The target was EEF1A lysine methyltransferase 2 from Hyloidea.

Target sequence: MKSMECMTDTRRVIIRHYVSHLLPYHRFGEGSVTRVVKWLNAQKLPLSSAVVDIGTGNGKLLVQLAKSGYSNLTGIDYCSGAIALAQSICDKEGVSQRVKLQVADFLGSFAPAEQYDVALDKGTFDAISLDPAGAKDKCLQYVQALRRVIRPDGIFIITSCNWTRDQLLQHFGNEFEVTDDLPTPTFSFGGRSGRTVTALVFRRRSCS

Starting minibinder sequence: MRLTDKELLQKYKEFLEQIQKDFEEFKKEVRKQLGDDPTEDDIYEAFLPYVFQAFKRFQKKYILQ

Here is the predicted structure of the unmutated complex.
Amino acid sequence: MKSMECMTDTRRVIIRHYVSHLLPYHRFGEGSVTRVVKWLNAQKLPLSSAVVDIGTGNGKLLVQLAKSGYSNLTGIDYCSGAIALAQSICDKEGVSQRVKLQVADFLGSFAPAEQYDVALDKGTFDAISLDPAGAKDKCLQYVQALRRVIRPDGIFIITSCNWTRDQLLQHFGNEFEVTDDLPTPTFSFGGRSGRTVTALVFRRRSCS
Amino acid sequence: MRLTDKELLQKYKEFLEQIQKDFEEFKKEVRKQLGDDPTEDDIYEAFLPYVFQAFKRFQKKYILQ
Repeated sequence: MKSMECMTDTRRVIIRHYVSHLLPYHRFGEGSVTRVVKWLNAQKLPLSSAVVDIGTGNGKLLVQLAKSGYSNLTGIDYCSGAIALAQSICDKEGVSQRVKLQVADFLGSFAPAEQYDVALDKGTFDAISLDPAGAKDKCLQYVQALRRVIRPDGIFIITSCNWTRDQLLQHFGNEFEVTDDLPTPTFSFGGRSGRTVTALVFRRRSCS
Repeated sequence: MRLTDKELLQKYKEFLEQIQKDFEEFKKEVRKQLGDDPTEDDIYEAFLPYVFQAFKRFQKKYILQ
């Protein structure tokens, strides 16, 4: 029992360290932020559209959306240190009136009163897949939570370093329809090629 | 089969060291092809799928049993 408990604690520490240091959202480079912002601007949505960034981290994506004129932005992260940093960055950039930041667990504690027009994910769904205590169940929970927070016909944009297009369609396709692929760069290394960051746009299906 | 906590942390340290070496090699290859135009963060973004798969193999081998 003692050795099993210690191994479980160490395993969680390792996964948390990997997620915090090797997979953090700011390691998705400027290209990932730019392609999402550019795509959204091209849609000509009302600037008052309600946008949520799931696992917002340092809030850089929301800052760029605020600078594009979006006025109803929400960022959530379960890490209070990330939210504190994001708040500091928003204050420094002069966009705090446009951005609401909240410490929340999207799978548990996040229960917004109103649905969003747009939901964004950059790396958070990837991190959920690493949960040793039920990654498959957590991925299913994510999809259902997402459906509840996005209005019918609302937009979901995901950037993933783990999932191929077909795998994302398997996860989300019952509740969401893919409407666009965002182009991403590809490099080869060590004889492995073809894998790239995948960026997809989904629309929540409106049928009930 | 199952590692002690000390052995597991040592394996993770080796994993991190290998990832750093692999990234330096990848960065050199990208710079050879594209010069200094991409930022280090853009290069790391392109490297992320490799790192994620490497960690999944580490997780399968040492964390998930």

Every structure described here, and every gain, loss or neutral effect, was a computational estimate rather than a measurement.

## Candidate 1: V51→Q

The first substitution, V51→Q, lay in the binder's second helix, where the valine rested against target Y18. The interaction made by this variant was predicted to gain strength over the starting design.

The glutamine kept the contact with Y18 and extended to target L22, forming hydrogen bonds to Y18 and to the L22 backbone. Elsewhere, binder F15 met target Y18, and binder Q59 settled against target L130. A longer, unbranched side chain probably fitted the space beside Y18 and L22 better than the short, branched valine, although this comparison could not separate shape from hydrogen bonding. V51→Q was carried forward.

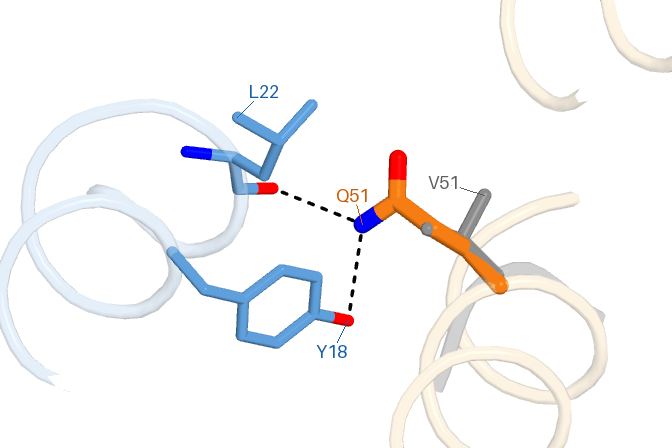
Close-up of V51→Q, with the old side chain in gray, the new one in orange, and target Y18 and L22 in blue. In every panel, a dashed line is a polar contact in that particular model; the text goes by what most predictions agree on, which may be fewer bonds.

## Candidate 2: F26→M

In the binder's first helix, F26 lay against the rings of F187 and F189 in a target loop. F26→M was expected to leave affinity for the target intact.

Methionine touched the same phenylalanines, and binder E29 gained a hydrogen bond to the backbone of target G190. A flexible nonpolar chain could apparently cover this surface about as well as an aromatic ring. With no clear advantage, the substitution was not kept.

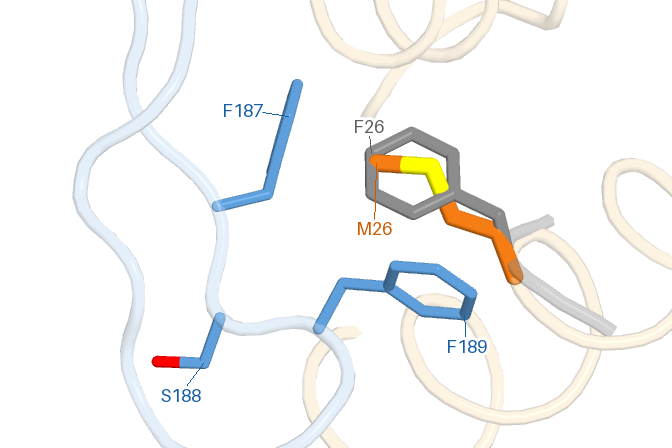
F26→M beside target F187, S188 and F189.

## Candidate 3: Y12→F

Y12→F removed a hydroxyl group from the binder's first helix. The tyrosine had packed against target I14 and H17 and formed hydrogen bonds to H17 and the backbone of Y18. Taken on its own, the substitution appeared neutral for predicted binding.

Phenylalanine preserved the packing but gave up the hydrogen bonds. Such bonds often bring little net benefit, because the groups involved can bond to water when the proteins are apart, and that may have been the case here. Y12 was retained.

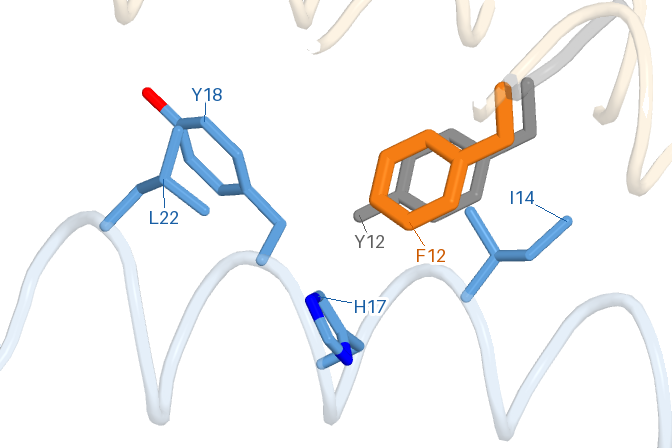
Y12→F with target I14, H17, Y18 and L22.

## Candidate 4: F26→Y

F26→Y added a hydroxyl to the binder ring that contacted target F187 and F189. Modelled binding moved neither up nor down relative to the best design so far.

The tyrosine stayed against F189 but no longer engaged F187. Together with the methionine result, this suggested that position 26 accepted various large side chains and that its contact with F187 was dispensable. The design kept F26.

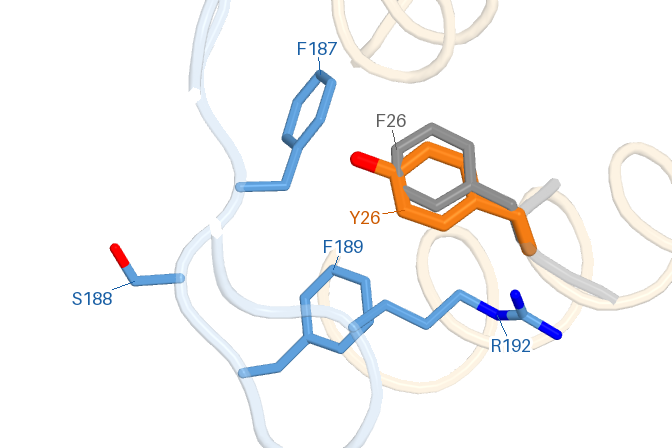
F26→Y near target F187, S188, F189 and R192.

## Candidate 5: Y50→F

Y50→F altered a residue in the binder's second helix that had touched target F189 in the starting design but had no consistent partner in the best design so far. The variant's computed interaction kept the strength of that best design.

Phenylalanine likewise made no lasting contact with the target. The hydroxyl presumably had no role at the interface, so little was at stake in removing it. The substitution was set aside.

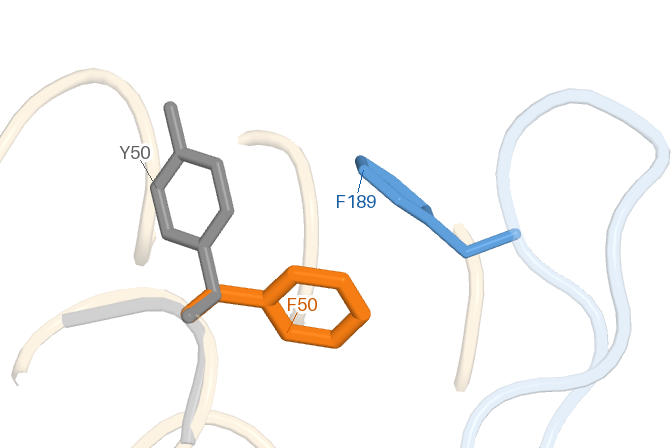
Y50→F shown with target F189.

## Candidate 6: Q51→L

Binder Q51 packed against target Y18 and L22 and was hydrogen-bonded to Y18 and the L22 backbone. Q51→L was expected to lower affinity for the target.

Leucine still touched Y18 and L22, but its side chain could form no hydrogen bonds. Binder F15 also lost its contact with target Y18, while binder Q33 gained a hydrogen bond to the backbone of target S188. One plausible reading was that the branched leucine surrendered the polar contacts without fitting well enough to make up for them. Q51 stayed in place.

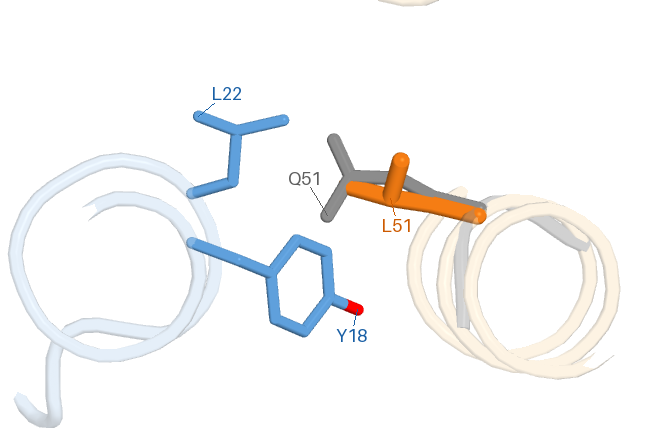
Q51→L beside target Y18 and L22.

## Candidate 7: L64→K

L64→K placed a positive charge in the binder's C-terminal tail, where the leucine leaned on target P132. By itself, the change appeared neither to favor nor to disfavor modelled binding.

The lysine only grazed target R11, S129 and P132. Since loosening the proline contact carried no evident penalty, this peripheral position probably contributed little. The lysine was not adopted.

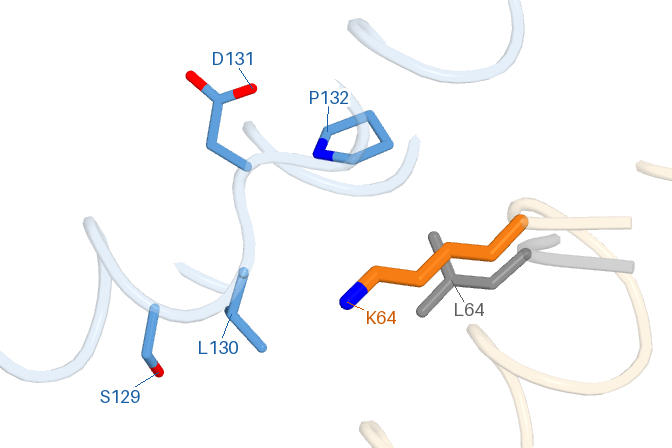
L64→K with target S129, L130, D131 and P132.

## Candidate 8: F52→R

F52→R replaced a ring in the binder's second helix that nestled among target Y18, L23, D126, L130, C161 and N162. The backbone of F52 also formed a hydrogen bond to Y18. Predicted binding moved downward relative to the best design so far.

Arginine touched only L130 and N162, making a hydrogen bond to the latter, and it formed no salt bridge with D126. Nearby binder residues suffered too: Q51 lost its bond to the target L22 backbone, Q53 its bond to target N162, and Q59 its packing against target L130. New contacts from binder L16 to target H17, and from binder Q33 to target F187 and S188, did not compensate. The largely nonpolar pocket probably suited a flat hydrophobic ring better than a charged group, which is costly to strip of water. F52 was retained.

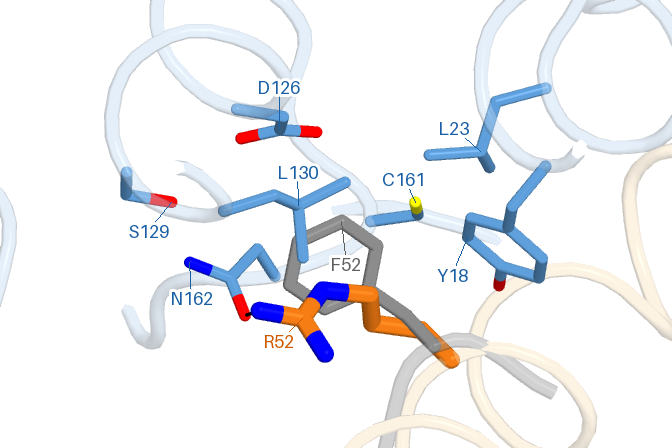
F52→R among target Y18, L23, D126, L130, C161 and N162.

## Candidate 9: I63→Y

At the end of the binder's second helix, I63 rested against target R11, I14 and I15. The interaction made by the I63→Y variant was computed to be about as strong as that of the best design so far.

Tyrosine kept the packing with R11 and I15 but not I14. It formed hydrogen bonds with R11, as did the backbone of binder Y62. Meanwhile, packing was lost between binder Q59 and target L130, and between binder L64 and target P132. The polar gains and packing losses may have cancelled, and I63 remained.

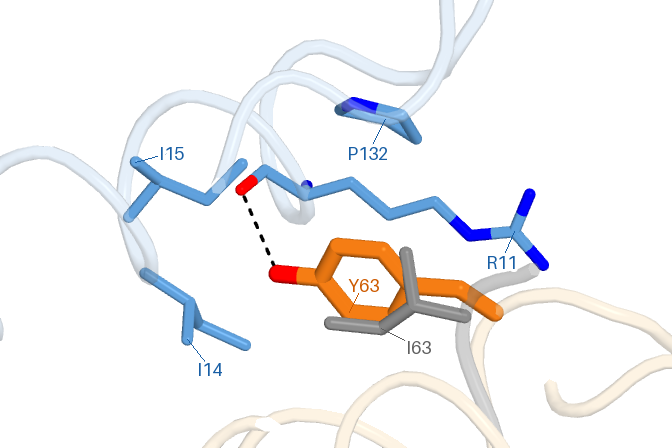
I63→Y near target R11, I14, I15 and P132.

## Candidate 10: P49→W

P49→W exchanged a compact proline in the binder's second helix, in contact with target C161, T196 and V197, for the largest side chain. The substitution was expected to leave affinity essentially unchanged.

Tryptophan lay against target N162 and R195 instead. The large ring seemed to have found a neighboring surface of similar value, so the added bulk merely traded one set of contacts for another. It was not carried forward.

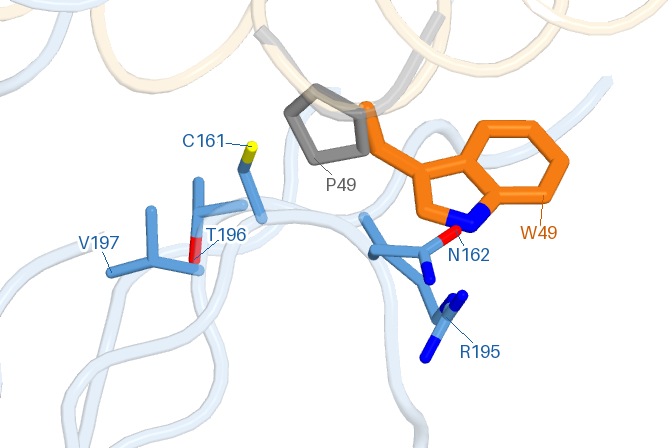
P49→W with target C161, N162, R195, T196 and V197.

## Candidate 11: L34→Y

Near the end of the binder's first helix, L34 touched target F187. Taken on its own, L34→Y appeared to favor binding in the prediction.

Tyrosine maintained the contact with F187 and added a hydrogen bond to the backbone of target S188. Binder Q33 bonded to that backbone as well, while binder D42 and I43 came against target P185 and F187, respectively. This loop offered both an aromatic surface and available backbone groups, and tyrosine probably suited it by presenting a ring and a hydroxyl together. L34→Y joined V51→Q in the best design so far.

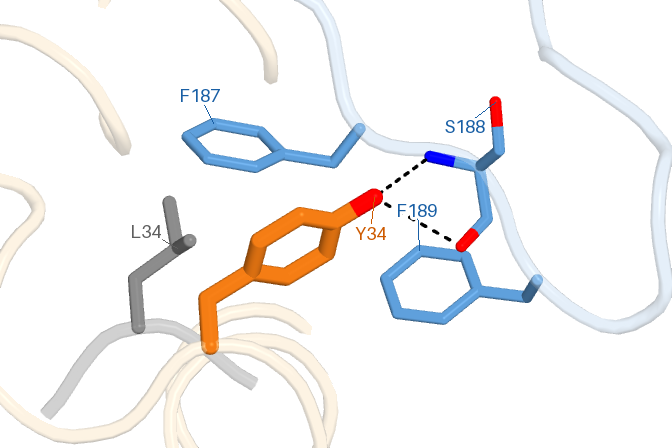
L34→Y beside target F187, S188 and F189.

## Candidate 12: V30→A

V30→A shortened a binder side chain that sat one helical turn from Y34 and also pressed against target F187. According to the model, binding moved downward from that of the best design so far.

Alanine made no sustained contact with the target. Farther away, binder E45, L48 and Q53 lost their packing against target P185, P24 and R195, respectively. Removing the valine's methyl groups probably left a gap beside F187, and the more distant losses suggested a shift in how the binder was seated. V30 was kept.

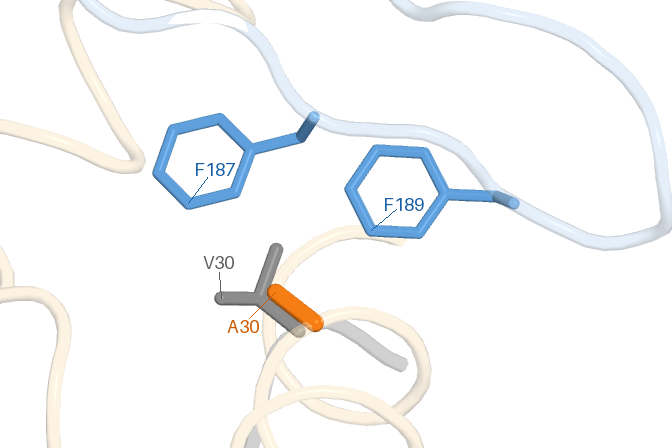
V30→A near target F187 and F189.

## Candidate 13: R2→A

R2→A removed a positive charge near the binder's N terminus that lay close to the similarly charged target R11. The variant was predicted to keep the interaction strength of the best design so far.

Alanine had no stable target contact, so the pairing of like charges disappeared, as did the contact between binder L48 and target P24. Any repulsion had probably been weak, since a terminal arginine can move and be screened by solvent. The design retained R2.

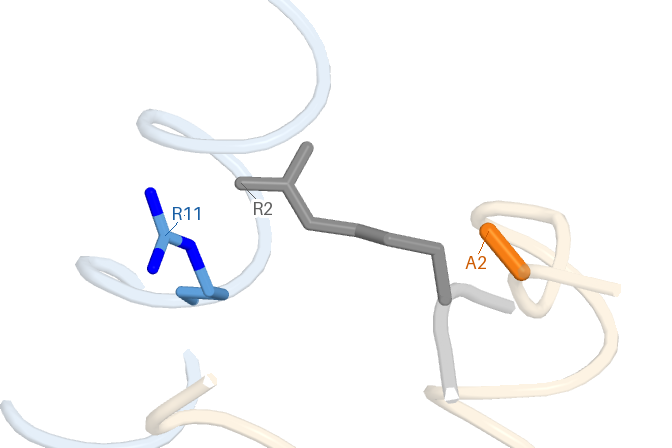
R2→A shown with target R11.

## Candidate 14: Y12→F alongside Y34

Y12→F was tried again, now in the design containing Y34. Binder Y12 still lay against target I14 and H17, with hydrogen bonds to H17 and the Y18 backbone. The substitution was expected to preserve affinity for the target.

As before, phenylalanine held the packing without the hydrogen bonds. Agreement across the two backgrounds supported the inference that the hydroxyl was dispensable. Removing it offered no advantage either, and Y12 stayed.

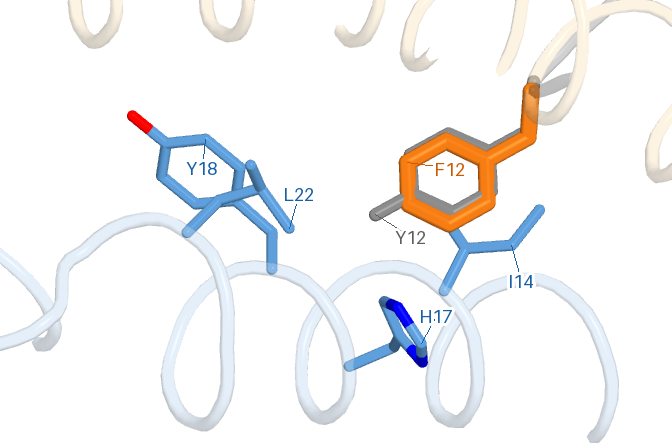
Y12→F beside target I14, H17, Y18 and L22.

## Candidate 15: Q51→M

Q51→M returned to the binder glutamine that packed against target Y18 and L22 and was hydrogen-bonded to Y18 and the L22 backbone. Considered alone, the substitution appeared neutral for computed binding.

Methionine touched Y18 and L22 without forming hydrogen bonds, so those bonds were evidently not essential. Leucine had touched the same residues yet fared worse than glutamine, though in a design without Y34. The identity of the contacts therefore did not explain the difference. Glutamine and methionine share a long, flexible, unbranched stem, which may have fitted here better than valine or leucine. Q51 was retained.

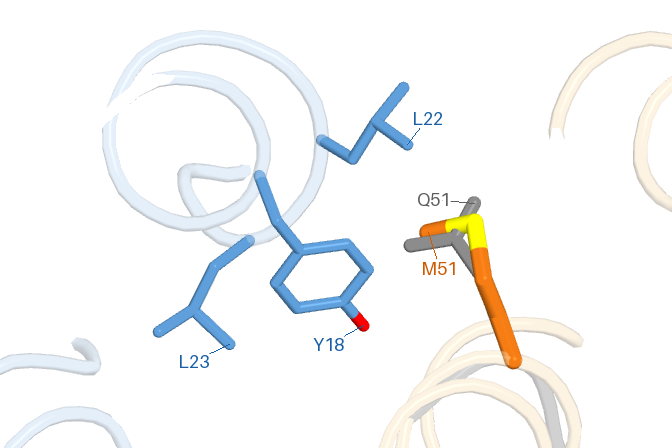
Q51→M with target Y18, L22 and L23.

## The final design

The best design overall carried V51→Q/L34→Y. It was predicted to be far better than the starting design, and its interface was modelled with confidence.

Final sequence: MRLTDKELLQKYKEFLEQIQKDFEEFKKEVRKQYGDDPTEDDIYEAFLPYQFQAFKRFQKKYILQ

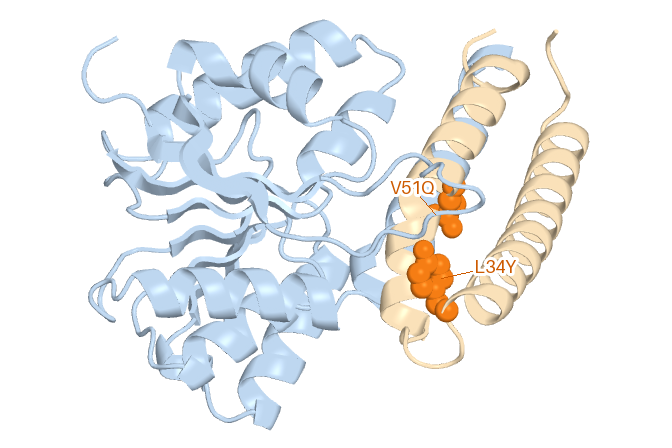
The final complex, with the target in pale blue, the binder in pale orange, and the side chains introduced by V51→Q/L34→Y as orange spheres.

## What the target wanted from a binder

The predictions favored close, largely hydrophobic packing in two regions. Around target Y18, they preferred a nonpolar ring at binder position 52, filling the pocket bordered by target L23, L130 and C161. Beside it, position 51 did best with a long, flexible side chain, glutamine or methionine, spanning target Y18 and L22. At the target loop containing F187, they favored the nonpolar bulk of valine at binder position 30 and a tyrosine at position 34 that could touch F187 while bonding to the S188 backbone.

Other binder positions allowed more freedom. Position 12 accepted either tyrosine or phenylalanine, position 26 accepted each large side chain tried, and the substitutions at positions 2, 49, 50, 63 and 64 made little predicted difference. Binder F55, against target I14, I15, Y18 and L130, and binder E45, in a salt bridge with target R35, also belonged to the modelled interface, but their importance was not tested.

The predictions argued against arginine at position 52, the branched valine or leucine at position 51, and trimming position 30 to alanine. They did not reward added bulk or hydrogen bonds as such: the favored substitutions preserved the old residue's packing while reaching an adjacent part of the target.